# Reading an antibody interface with a DUF433 protein

The target is a DUF433 domain-containing protein from Halobacteria, and the sequence shown may be a single domain of it. Its binding site spans loops, helices and a C-terminal stretch, mixing aromatic side chains with arginines and acidic residues. The binder is an antibody Fv, made of heavy and light variable domains.

Target sequence: MTEIVSTEGVLGGQPRIADRRISVVQIVEWIHEEGMEPETVAAEFDLDLSSIYRALAYYYENVEELSDYREQRETRRRESRSEQPTPETVERL

Starting design: VH: QVQLQESGPGLVKPSQTLSLTCSFSGFSLSTDKLPIGWIRQPSGKGLEWLAYISYSDIADYNPSLKSRLTISKDTSKNQVSLKITSVTAADTAVYFCARRKDIILDYWGQGTLVTVSS VL: DIQMTQSTSSLSASVGDRVTITCRASQRIRDFLAWYQQKPGKAVKLLIYYVDFLESGVPSRFSGSGSGTDYTLTISSLQQEDFATYFCQQHSILHWTFGQGTKLEIK

Folding the sequences together gives this model.
Amino acid sequence: MTEIVSTEGVLGGQPRIADRRISVVQIVEWIHEEGMEPETVAAEFDLDLSSIYRALAYYYENVEELSDYREQRETRRRESRSEQPTPETVERL
Amino acid sequence: QVQLQESGPGLVKPSQTLSLTCSFSGFSLSTDKLPIGWIRQPSGKGLEWLAYISYSDIADYNPSLKSRLTISKDTSKNQVSLKITSVTAADTAVYFCARRKDIILDYWGQGTLVTVSS
Amino acid sequence: DIQMTQSTSSLSASVGDRVTITCRASQRIRDFLAWYQQKPGKAVKLLIYYVDFLESGVPSRFSGSGSGTDYTLTISSLQQEDFATYFCQQHSILHWTFGQGTKLEIK
């Protein structure tokens, strides 16, 4: 059974593990960018290892879509940083 | 309608063992594969993570308290328990249990006050 | 371990104000940050996860932002029911750590 779903209002609609708040992109970033082993990710998040490999397979089948998502998130993060005041404390109401 | 409820002794004397129980409704420890954790909050202070127990019964503890803590799970009673040995006044706090789903604590109990009084 | 700091323990604001609460991590976190709301006598409520995603049922006046070590929770127009204590939590893989909380008091 597939465990990859997209739901409006959950993680911005991005593909994720069913019934979980763990996206395909997050799993790919943990494994490829942080260097985590799939077994470590599965253990730390109480996931079946098969779910990790399904997420990786989904990513490689949908690279352009998910690469666009990663770029859009990085752009939003840069824009949020430049638009937000950099408060030293919350006292500036 | 997931609900967690803490149960504890209210008052414990110094040097004794504090025992806490978290009971659940709306999900099952035997089927839902979700970790349960314990957090405490001393009066007027922040939250301090204590322990969690995974679906596979792997326990993890706050390193600063690890020697005094034991977390356990009883799936037949749908309960998770925490014991804290050798308590002192510093252990006076409101104790919460919470369910970890993914990387967040999506449901918390309302808390139970435990006072350690000499 | 990663320490989370909310340097302000309380602040006062009026209904309708825009409120910003800050949380700082002792080292970079990969956006593994959540915000919680605590009211006396009530269960703690998740508001925001993974920096800026709203939990279902949370009003849209709540938002989160930040990256690296600096994160914020914003309430765009404060309502009477928003009087509460707000905690940040890093939710990285190994250990959970919480900020000490910021109590929001309505003037």
């Amino acid at each position: 059974m597939t465990e990859i779903v997209s739901t409006e209002g959950v993680l911005g609609g991005q593909p994720r593990i069913a019934d979980r708040r763990i996206s395909v992109v997050q799993i790919v970033e943990w494994i490829h960018e942080e260097g985590m082993e799939p077994e470590t990710v599965a253990a730390e998040f109480d996931l079946d290892l098969s779910s990790i490999y399904r997420a990786l397979a989904y990513y490689y089948e949908n690279v352009e879509e998910l690469s666009d998502y990663r770029e859009q998130r990085e752009t939003r993060r840069r824009e949020s940083r430049s638009e937000q005041p950099t408060p030293e404390t919350v006292e500036r109401l | 309608q997931v609900q967690l409820q803490e149960s504890g002794p209210g008052l414990v004397k110094p040097s004794q063992t504090l025992s806490l129980t978290c009971s659940f409704s709306g999900f099952s420890l035997s089927t839902d594969k979700l970790p349960i954790g314990w957090i405490r909050q001393p009066s007027g202070k922040g939250l301090e993570w204590l322990a969690y127990i995974s679906y596979s019964d792997i326990a993890d503890y706050n390193p600063s308290l690890k020697s005094r803590l034991t977390i356990s799970k009883d799936t037949s009673k749908n309960q998770v328990s925490l014991k804290i040995t050798s308590v002192t006044a510093a252990d006076t706090a409101v104790y919460f249990c919470a369910r970890r789903k993914d990387i967040i604590l999506d449901y918390w109990g309302q808390g139970t006050l435990v006072t350690v009084s000499s | 371990d990663i320490q989370m700091t909310q340097s302000t323990s309380s602040l006062s604001a009026s209904v309708g104000d825009r409120v910003t609460i800050t949380c700082r991590a002792s080292q970079r976190i990969r956006d593994f940050l959540a915000w919680y709301q605590q009211k006396p006598g009530k269960a703690v409520k998740l508001l925001i996860y993974y920096v800026d995603f709203l939990e279902s049922g949370v009003p849209s006046r709540f938002s989160g932002s930040g990256s690296g070590t600096d994160y914020t929770l914003t309430i765009s127009s404060l309502q009477q029911e928003d009087f509460a204590t707000y905690f940040c939590q890093q939710h990285s893989i190994l250990h959970w750590t919480f900020g000490q909380g910021t109590k929001l008091e309505i003037k």

Numbering is sequential along each chain. Binder residues are labelled heavy or light, and all others belong to the target. Every structure and binding outcome here is a computational estimate, and none has been measured.

In the starting model, the heavy chain's CDR-H3 loop meets target Arg20, Arg21, Ile22 and Phe45. On the light chain, CDR-L1 faces target Trp30, Glu34, Arg73 and Arg77, CDR-L2 covers Leu11, Gly12 and Gln26, and CDR-L3 reaches Glu44. Each variant is made from the best design so far, called the parent, and compared with it.

## CDR-H3 near target Arg21 and Phe45

The first change, heavy I103Y, replaces an isoleucine that rests against target Phe45. The result is a large predicted gain, and this variant becomes the parent. The tyrosine keeps the Phe45 contact, lies against Arg21, and hydrogen bonds to the Arg21 backbone and to Gln26. Its advantage probably comes from combining a broad nonpolar ring with a hydroxyl that can reach polar partners.

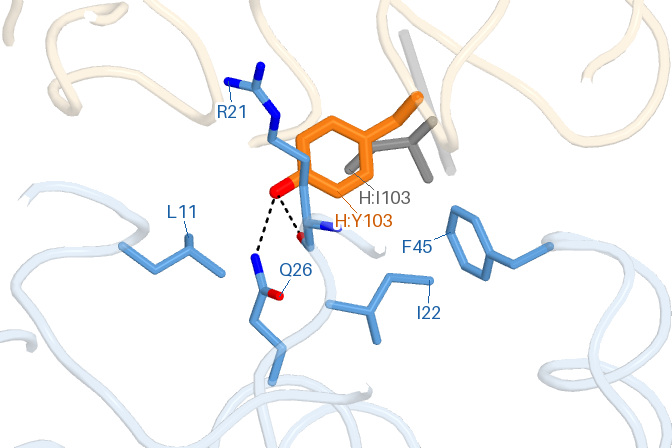
Heavy I103Y, with the old side chain in gray, the new one in orange, and target Leu11, Arg21, Ile22, Gln26 and Phe45 in blue. Each close-up shows one of several predicted models, with close polar atoms joined by dashes; only those that persist from model to model count as bonds in the text.

Heavy Y103L exchanges that tyrosine, with its contacts to target Arg21, Gln26 and Phe45, for leucine. Predicted binding is far weaker, so the tyrosine stays. The leucine touches target Trp30 and Phe45, but the hydrogen bonds disappear and the binder shifts. Hydrophobic contact alone seems insufficient here.

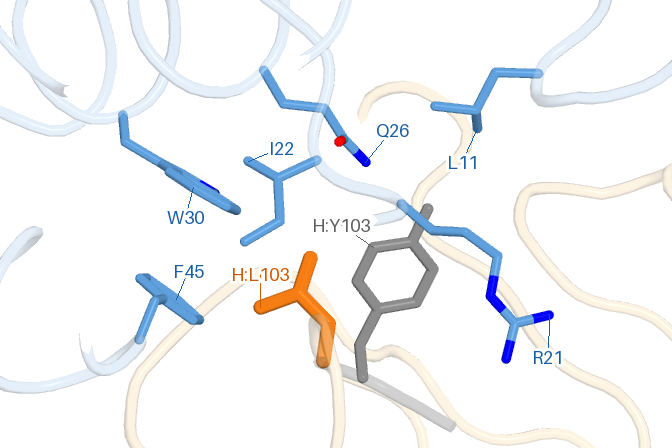
Heavy Y103L among target Arg21, Gln26, Trp30 and Phe45.

The next variant combines heavy Y103L with light D31K and F32L. Besides the tyrosine's contacts, the parent has salt bridges from light Asp31 to target Arg73 and Arg77, and light Phe32 against Trp30 and Phe45. The combination brings a large predicted loss and is set aside. The binder cannot be placed reliably, so its contacts are unknown. A lysine facing arginines could be repelled, but the heavy change is already very costly alone, and the light changes cannot be judged separately.

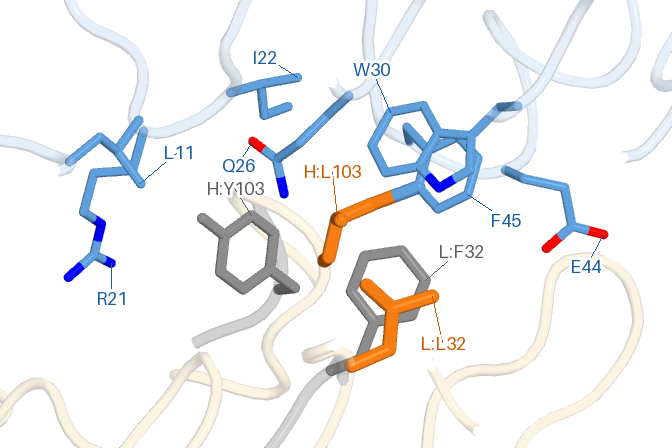
Heavy Y103L and light F32L, shown with target Arg21, Gln26, Trp30 and Phe45.

## Where CDR-L2 meets CDR-H3

Light Y50K replaces a tyrosine lying against target Gln26. Predicted affinity falls, and the parent is retained. The lysine hydrogen bonds to Gln26, while heavy Tyr103 loses its own bond to that residue. The new positive charge also sits near target Arg73, so repulsion may add to the cost of losing the ring.

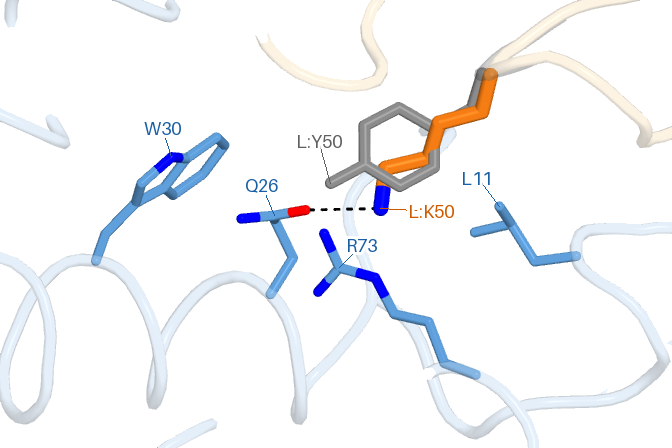
Light Y50K beside target Leu11, Gln26, Trp30 and Arg73.

Heavy K101S shortens a lysine that only grazes target Asp19. The change is computed to be favorable and is carried forward. The serine hydrogen bonds to target Arg21, and elsewhere light Arg28 gains a salt bridge to Glu34. A plausible benefit is the removal of a poorly paired positive charge from the neighborhood of target Arg20 and Arg21.

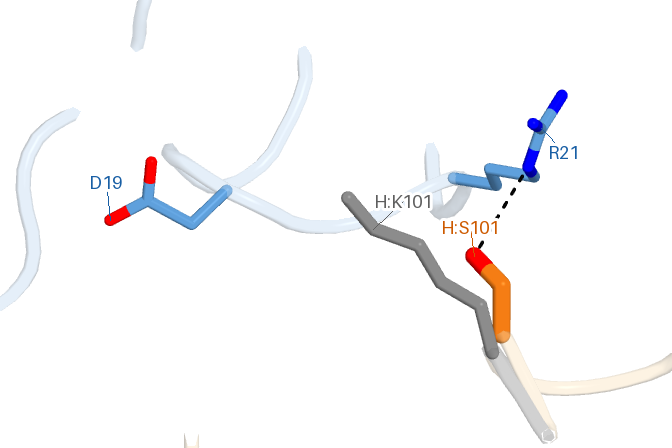
Heavy K101S with target Asp19 and Arg21.

In this parent, heavy Tyr103 contacts target Arg21, Gln26, Trp30 and Phe45, and heavy Y103N substitutes a small amide. The variant is predicted to bind far worse and is dropped. The asparagine holds no lasting contact, and heavy Ser101 and Ile104 both let go of target Arg21. Taken with isoleucine and leucine, this suggests that the position needs tyrosine's size, ring and polar tip together.

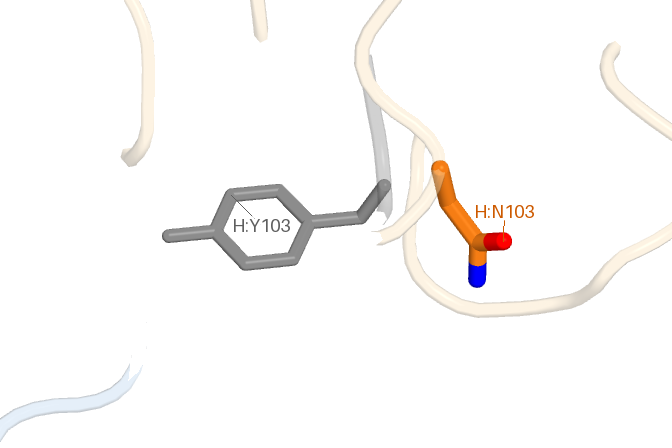
Heavy Y103N, with the old binder laid onto the new pose and no target residue close enough to be drawn.

Light F53W enlarges a ring that covers target Leu11 and Gly12. There is a predicted loss, so phenylalanine remains. Tryptophan touches the same residues, and the contacts do not explain the difference.

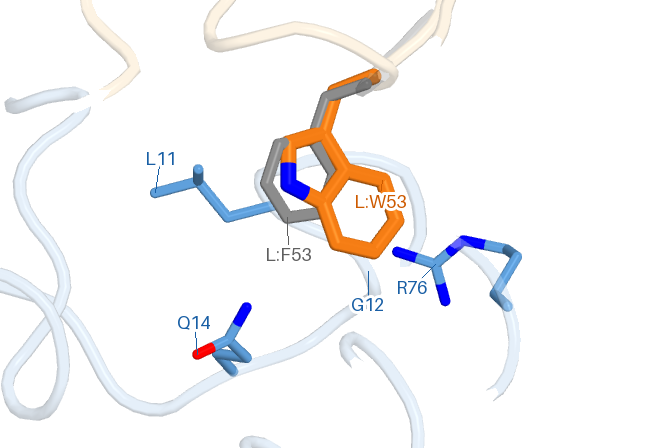
Light F53W near target Leu11, Gly12, Gln14 and Arg76.

Light Y50N removes a tyrosine that now lies against target Gln26 and Arg73 and hydrogen bonds to Trp30. Predicted binding is weaker, and the change is not kept. The asparagine makes only a backbone hydrogen bond to Arg73, and heavy Ser101 loses its bond to Arg21. Since asparagine is neutral, repulsion cannot be the whole story at this position, and the ring itself probably matters.

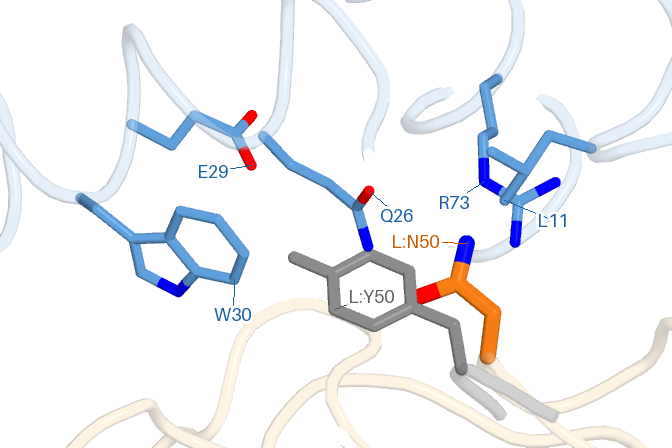
Light Y50N among target Gln26, Glu29, Trp30 and Arg73.

## The rim of the interface

Heavy Y55F takes the hydroxyl off a CDR-H2 tyrosine that touches target Asp46. Predicted affinity is about the same, and the parent stands. The phenylalanine has no stable contact with the target, which suggests that the original one contributes little.

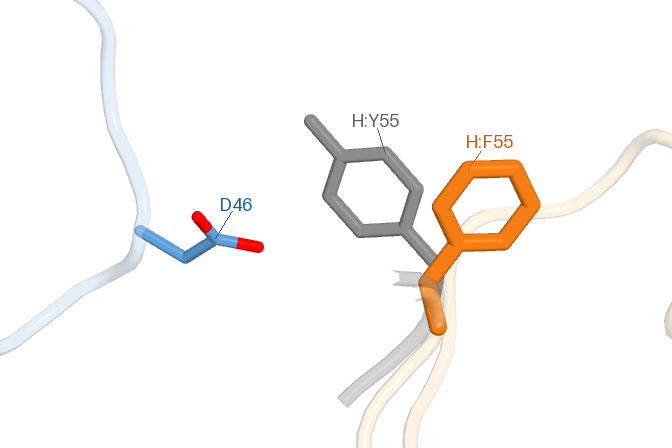
Heavy Y55F next to target Asp46.

Light L54T alters a leucine in marginal contact with target Gly9. The change is computed to be neutral and is not adopted. Threonine likewise just brushes Gly9, so both side chains are probably too remote to matter much.

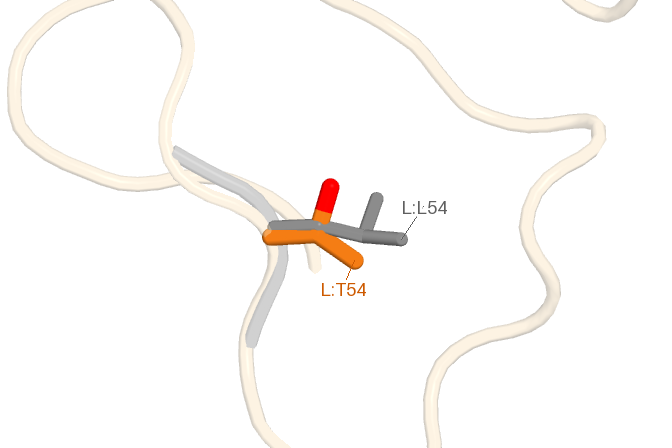
Light L54T, with no target residue near enough to be drawn.

Light I93G deletes a CDR-L3 side chain that leans on target Glu44. Predicted binding holds steady, and the parent keeps its isoleucine. Glycine scarcely reaches Glu44, so this contact between a hydrocarbon and a charged residue appears dispensable.

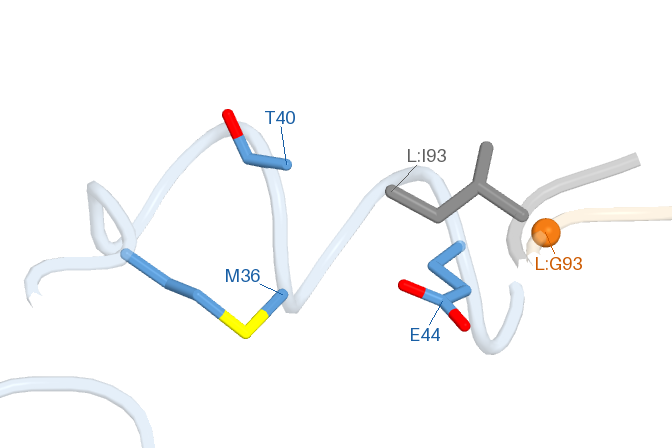
Light I93G with target Met36, Thr40 and Glu44.

## The light chain near target Gln26 and Arg73

Light Y50R puts arginine in place of the tyrosine that contacts target Gln26, Trp30 and Arg73. It is computed to be unfavorable and is left behind. Like lysine, arginine bonds to Gln26 and brings positive charge close to Arg73, while the bond from heavy Tyr103 to Gln26 vanishes. A new hydrogen bond may add little when it displaces a neighbor's.

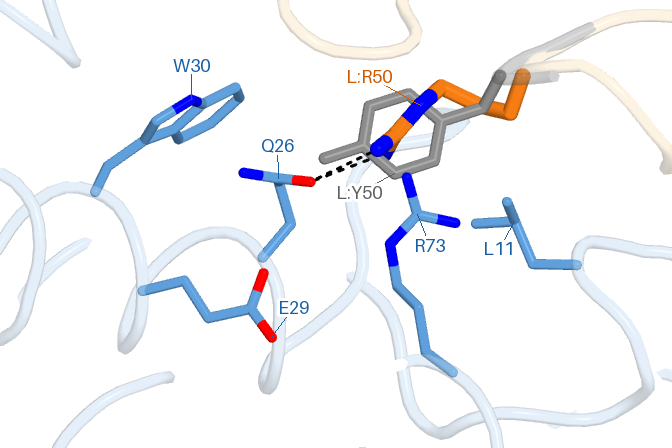
Light Y50R beside target Gln26, Glu29, Trp30 and Arg73.

Light D31Q, F32Y and Y50S come together. In the parent, the aspartate pairs with target Arg73 and Arg77, the phenylalanine meets Trp30 and Phe45, and the tyrosine contacts Gln26, Trp30 and Arg73. Predicted affinity falls, so the parent is unchanged. Light Gln31 and Ser50 hardly reach the target, while light Tyr32 moves against Gln26 and hydrogen bonds to Glu29. Heavy Tyr103 also loses its Gln26 bond and its Phe45 contact. Disrupted aromatic packing is a likely cause, though no single change can be blamed.

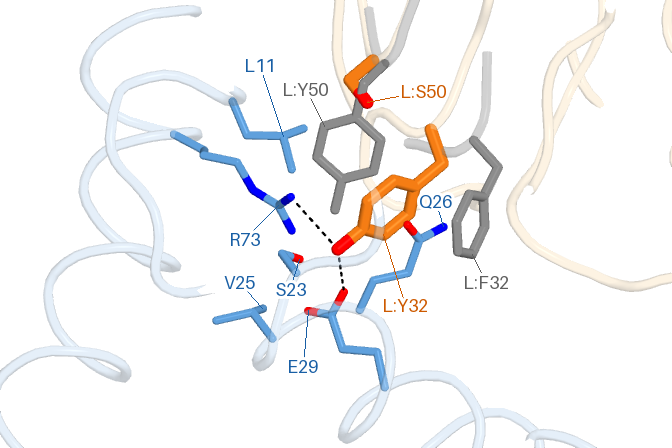
Light F32Y and Y50S near target Leu11, Gln26, Glu29 and Arg73, with the old binder laid onto the new pose.

## CDR-H3 beside target Asp19

Heavy S101W replaces the serine bonded to target Arg21 with a bulky ring. Predicted binding is essentially unchanged, and serine stays. The tryptophan spreads over target Asp19, Arg20 and Arg21 and bonds to the Asp19 backbone, but heavy Asp102 and Tyr103 lose contact with Phe45. These effects may cancel. Such different neutral residues faring alike also fits the idea that lysine's charge is the drawback here.

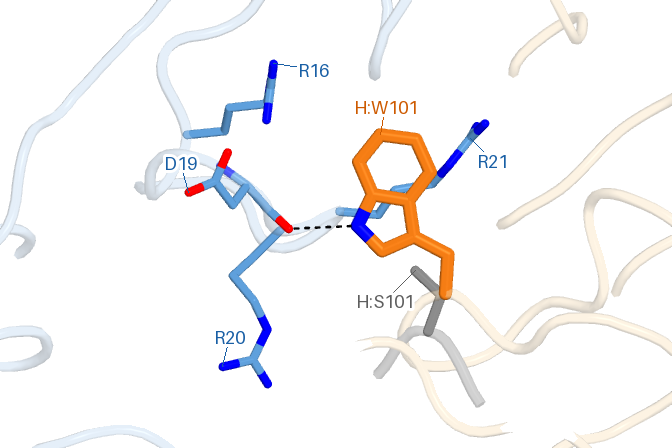
Heavy S101W with target Arg16, Asp19, Arg20 and Arg21.

## CDR-L3 and CDR-L1 around target Glu44

Light L94I reshapes a leucine that only skims target Glu44. There is neither a predicted gain nor a loss, and the parent is kept. Isoleucine finds no consistent partner, so side-chain branching seems unimportant here.

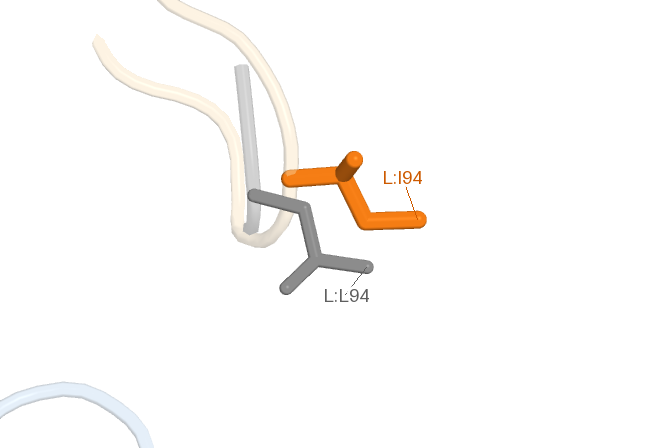
Light L94I, with no target residue within drawing range.

Another variant joins light F32W, H91K and L94G. The old phenylalanine sits against target Trp30 and Phe45, the histidine hydrogen bonds to Glu44, and the leucine lies at the edge of Glu44. Predicted affinity rises, and all three changes enter the parent. Light Trp32 keeps the aromatic contacts and extends to target Met36. Light Lys91 forms a salt bridge with Glu44, and the backbone of light Gly94 hydrogen bonds to the same glutamate. Wider nonpolar coverage and better pairing of the acid may both help, but their shares cannot be separated.

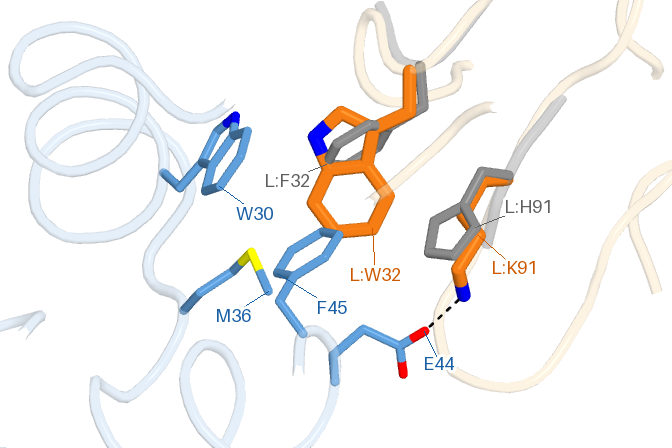
Light F32W and H91K among target Trp30, Met36, Glu44 and Phe45.

## Acidic residues facing the target's arginines

Heavy D102E is combined with light D31Q and G94N. Heavy Asp102 forms a salt bridge with target Arg20, bonds to the Arg21 backbone, and touches Ile22 and Phe45. Light Asp31 pairs with Arg73 and Arg77, and light Gly94 bonds to Glu44. The variant is predicted to bind about as well as the parent and does not replace it. Heavy Glu102 preserves the aspartate's interactions and also lies against Arg21. Light Gln31 trades the salt bridges for a hydrogen bond to Arg73, and light Asn94 is nearly out of reach of Glu44. Either the lost interactions are modest or the changes offset one another.

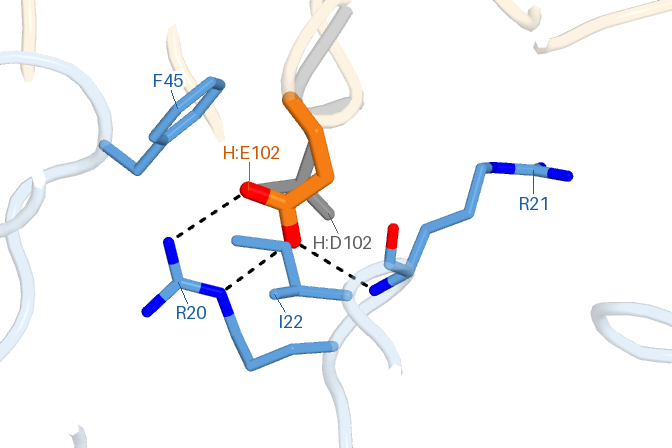
Heavy D102E with target Arg20, Arg21, Ile22 and Phe45.

Light D52E lengthens an aspartate paired with target Arg76. Predicted affinity stays level, and the aspartate is retained. Glutamate makes the same salt bridge, probably because the flexible arginine accommodates either length.

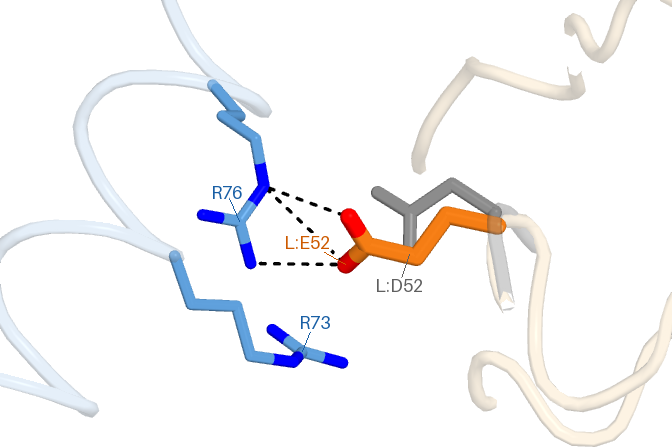
Light D52E near target Arg73 and Arg76.

## The interface as a whole

The best design carries heavy K101S and I103Y with light F32W, H91K and L94G. Its predicted binding is far stronger than that of the start.

Final design: VH: QVQLQESGPGLVKPSQTLSLTCSFSGFSLSTDKLPIGWIRQPSGKGLEWLAYISYSDIADYNPSLKSRLTISKDTSKNQVSLKITSVTAADTAVYFCARRSDYILDYWGQGTLVTVSS VL: DIQMTQSTSSLSASVGDRVTITCRASQRIRDWLAWYQQKPGKAVKLLIYYVDFLESGVPSRFSGSGSGTDYTLTISSLQQEDFATYFCQQKSIGHWTFGQGTKLEIK

The interface is modelled with confidence. Beyond the loops, the light framework runs alongside the target's C-terminal stretch, with backbone hydrogen bonds from light Arg18 and Thr20 to target Glu91 and Thr89. No variant tests that region directly.

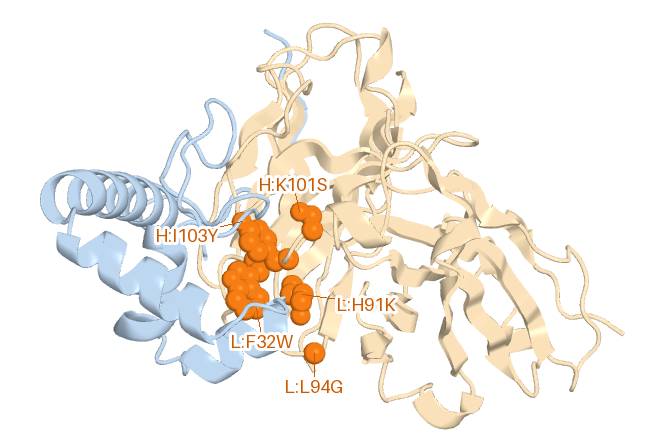
The final complex, with the target in pale blue, the binder in pale orange, and side chains that differ from the start as orange spheres.

Above all, the predictions favor tyrosine at heavy 103, where it combines packing against target Arg21, Trp30 and Phe45 with hydrogen bonding. They also favor tyrosine at light 50, beside Gln26, Trp30 and Arg73, and phenylalanine at light 53, over Leu11 and Gly12. Light Trp32, Lys91 and Gly94 are favored as a set, giving the Trp30, Met36 and Phe45 surface a broad ring and Glu44 a positive partner.

In the models, the target's arginines meet acids at heavy 102 and light 31, 52 and 55, although the charge at light 31 can be spared in at least one combination. Heavy 101 is best left uncharged, while heavy 55 and light 54, 93 and 94 tolerate the replacements tried. The predictions argue against aliphatic or small polar residues at heavy 103, losing the ring at light 50, enlarging it at light 53, and adding positive charge beside target Arg21 or Arg73.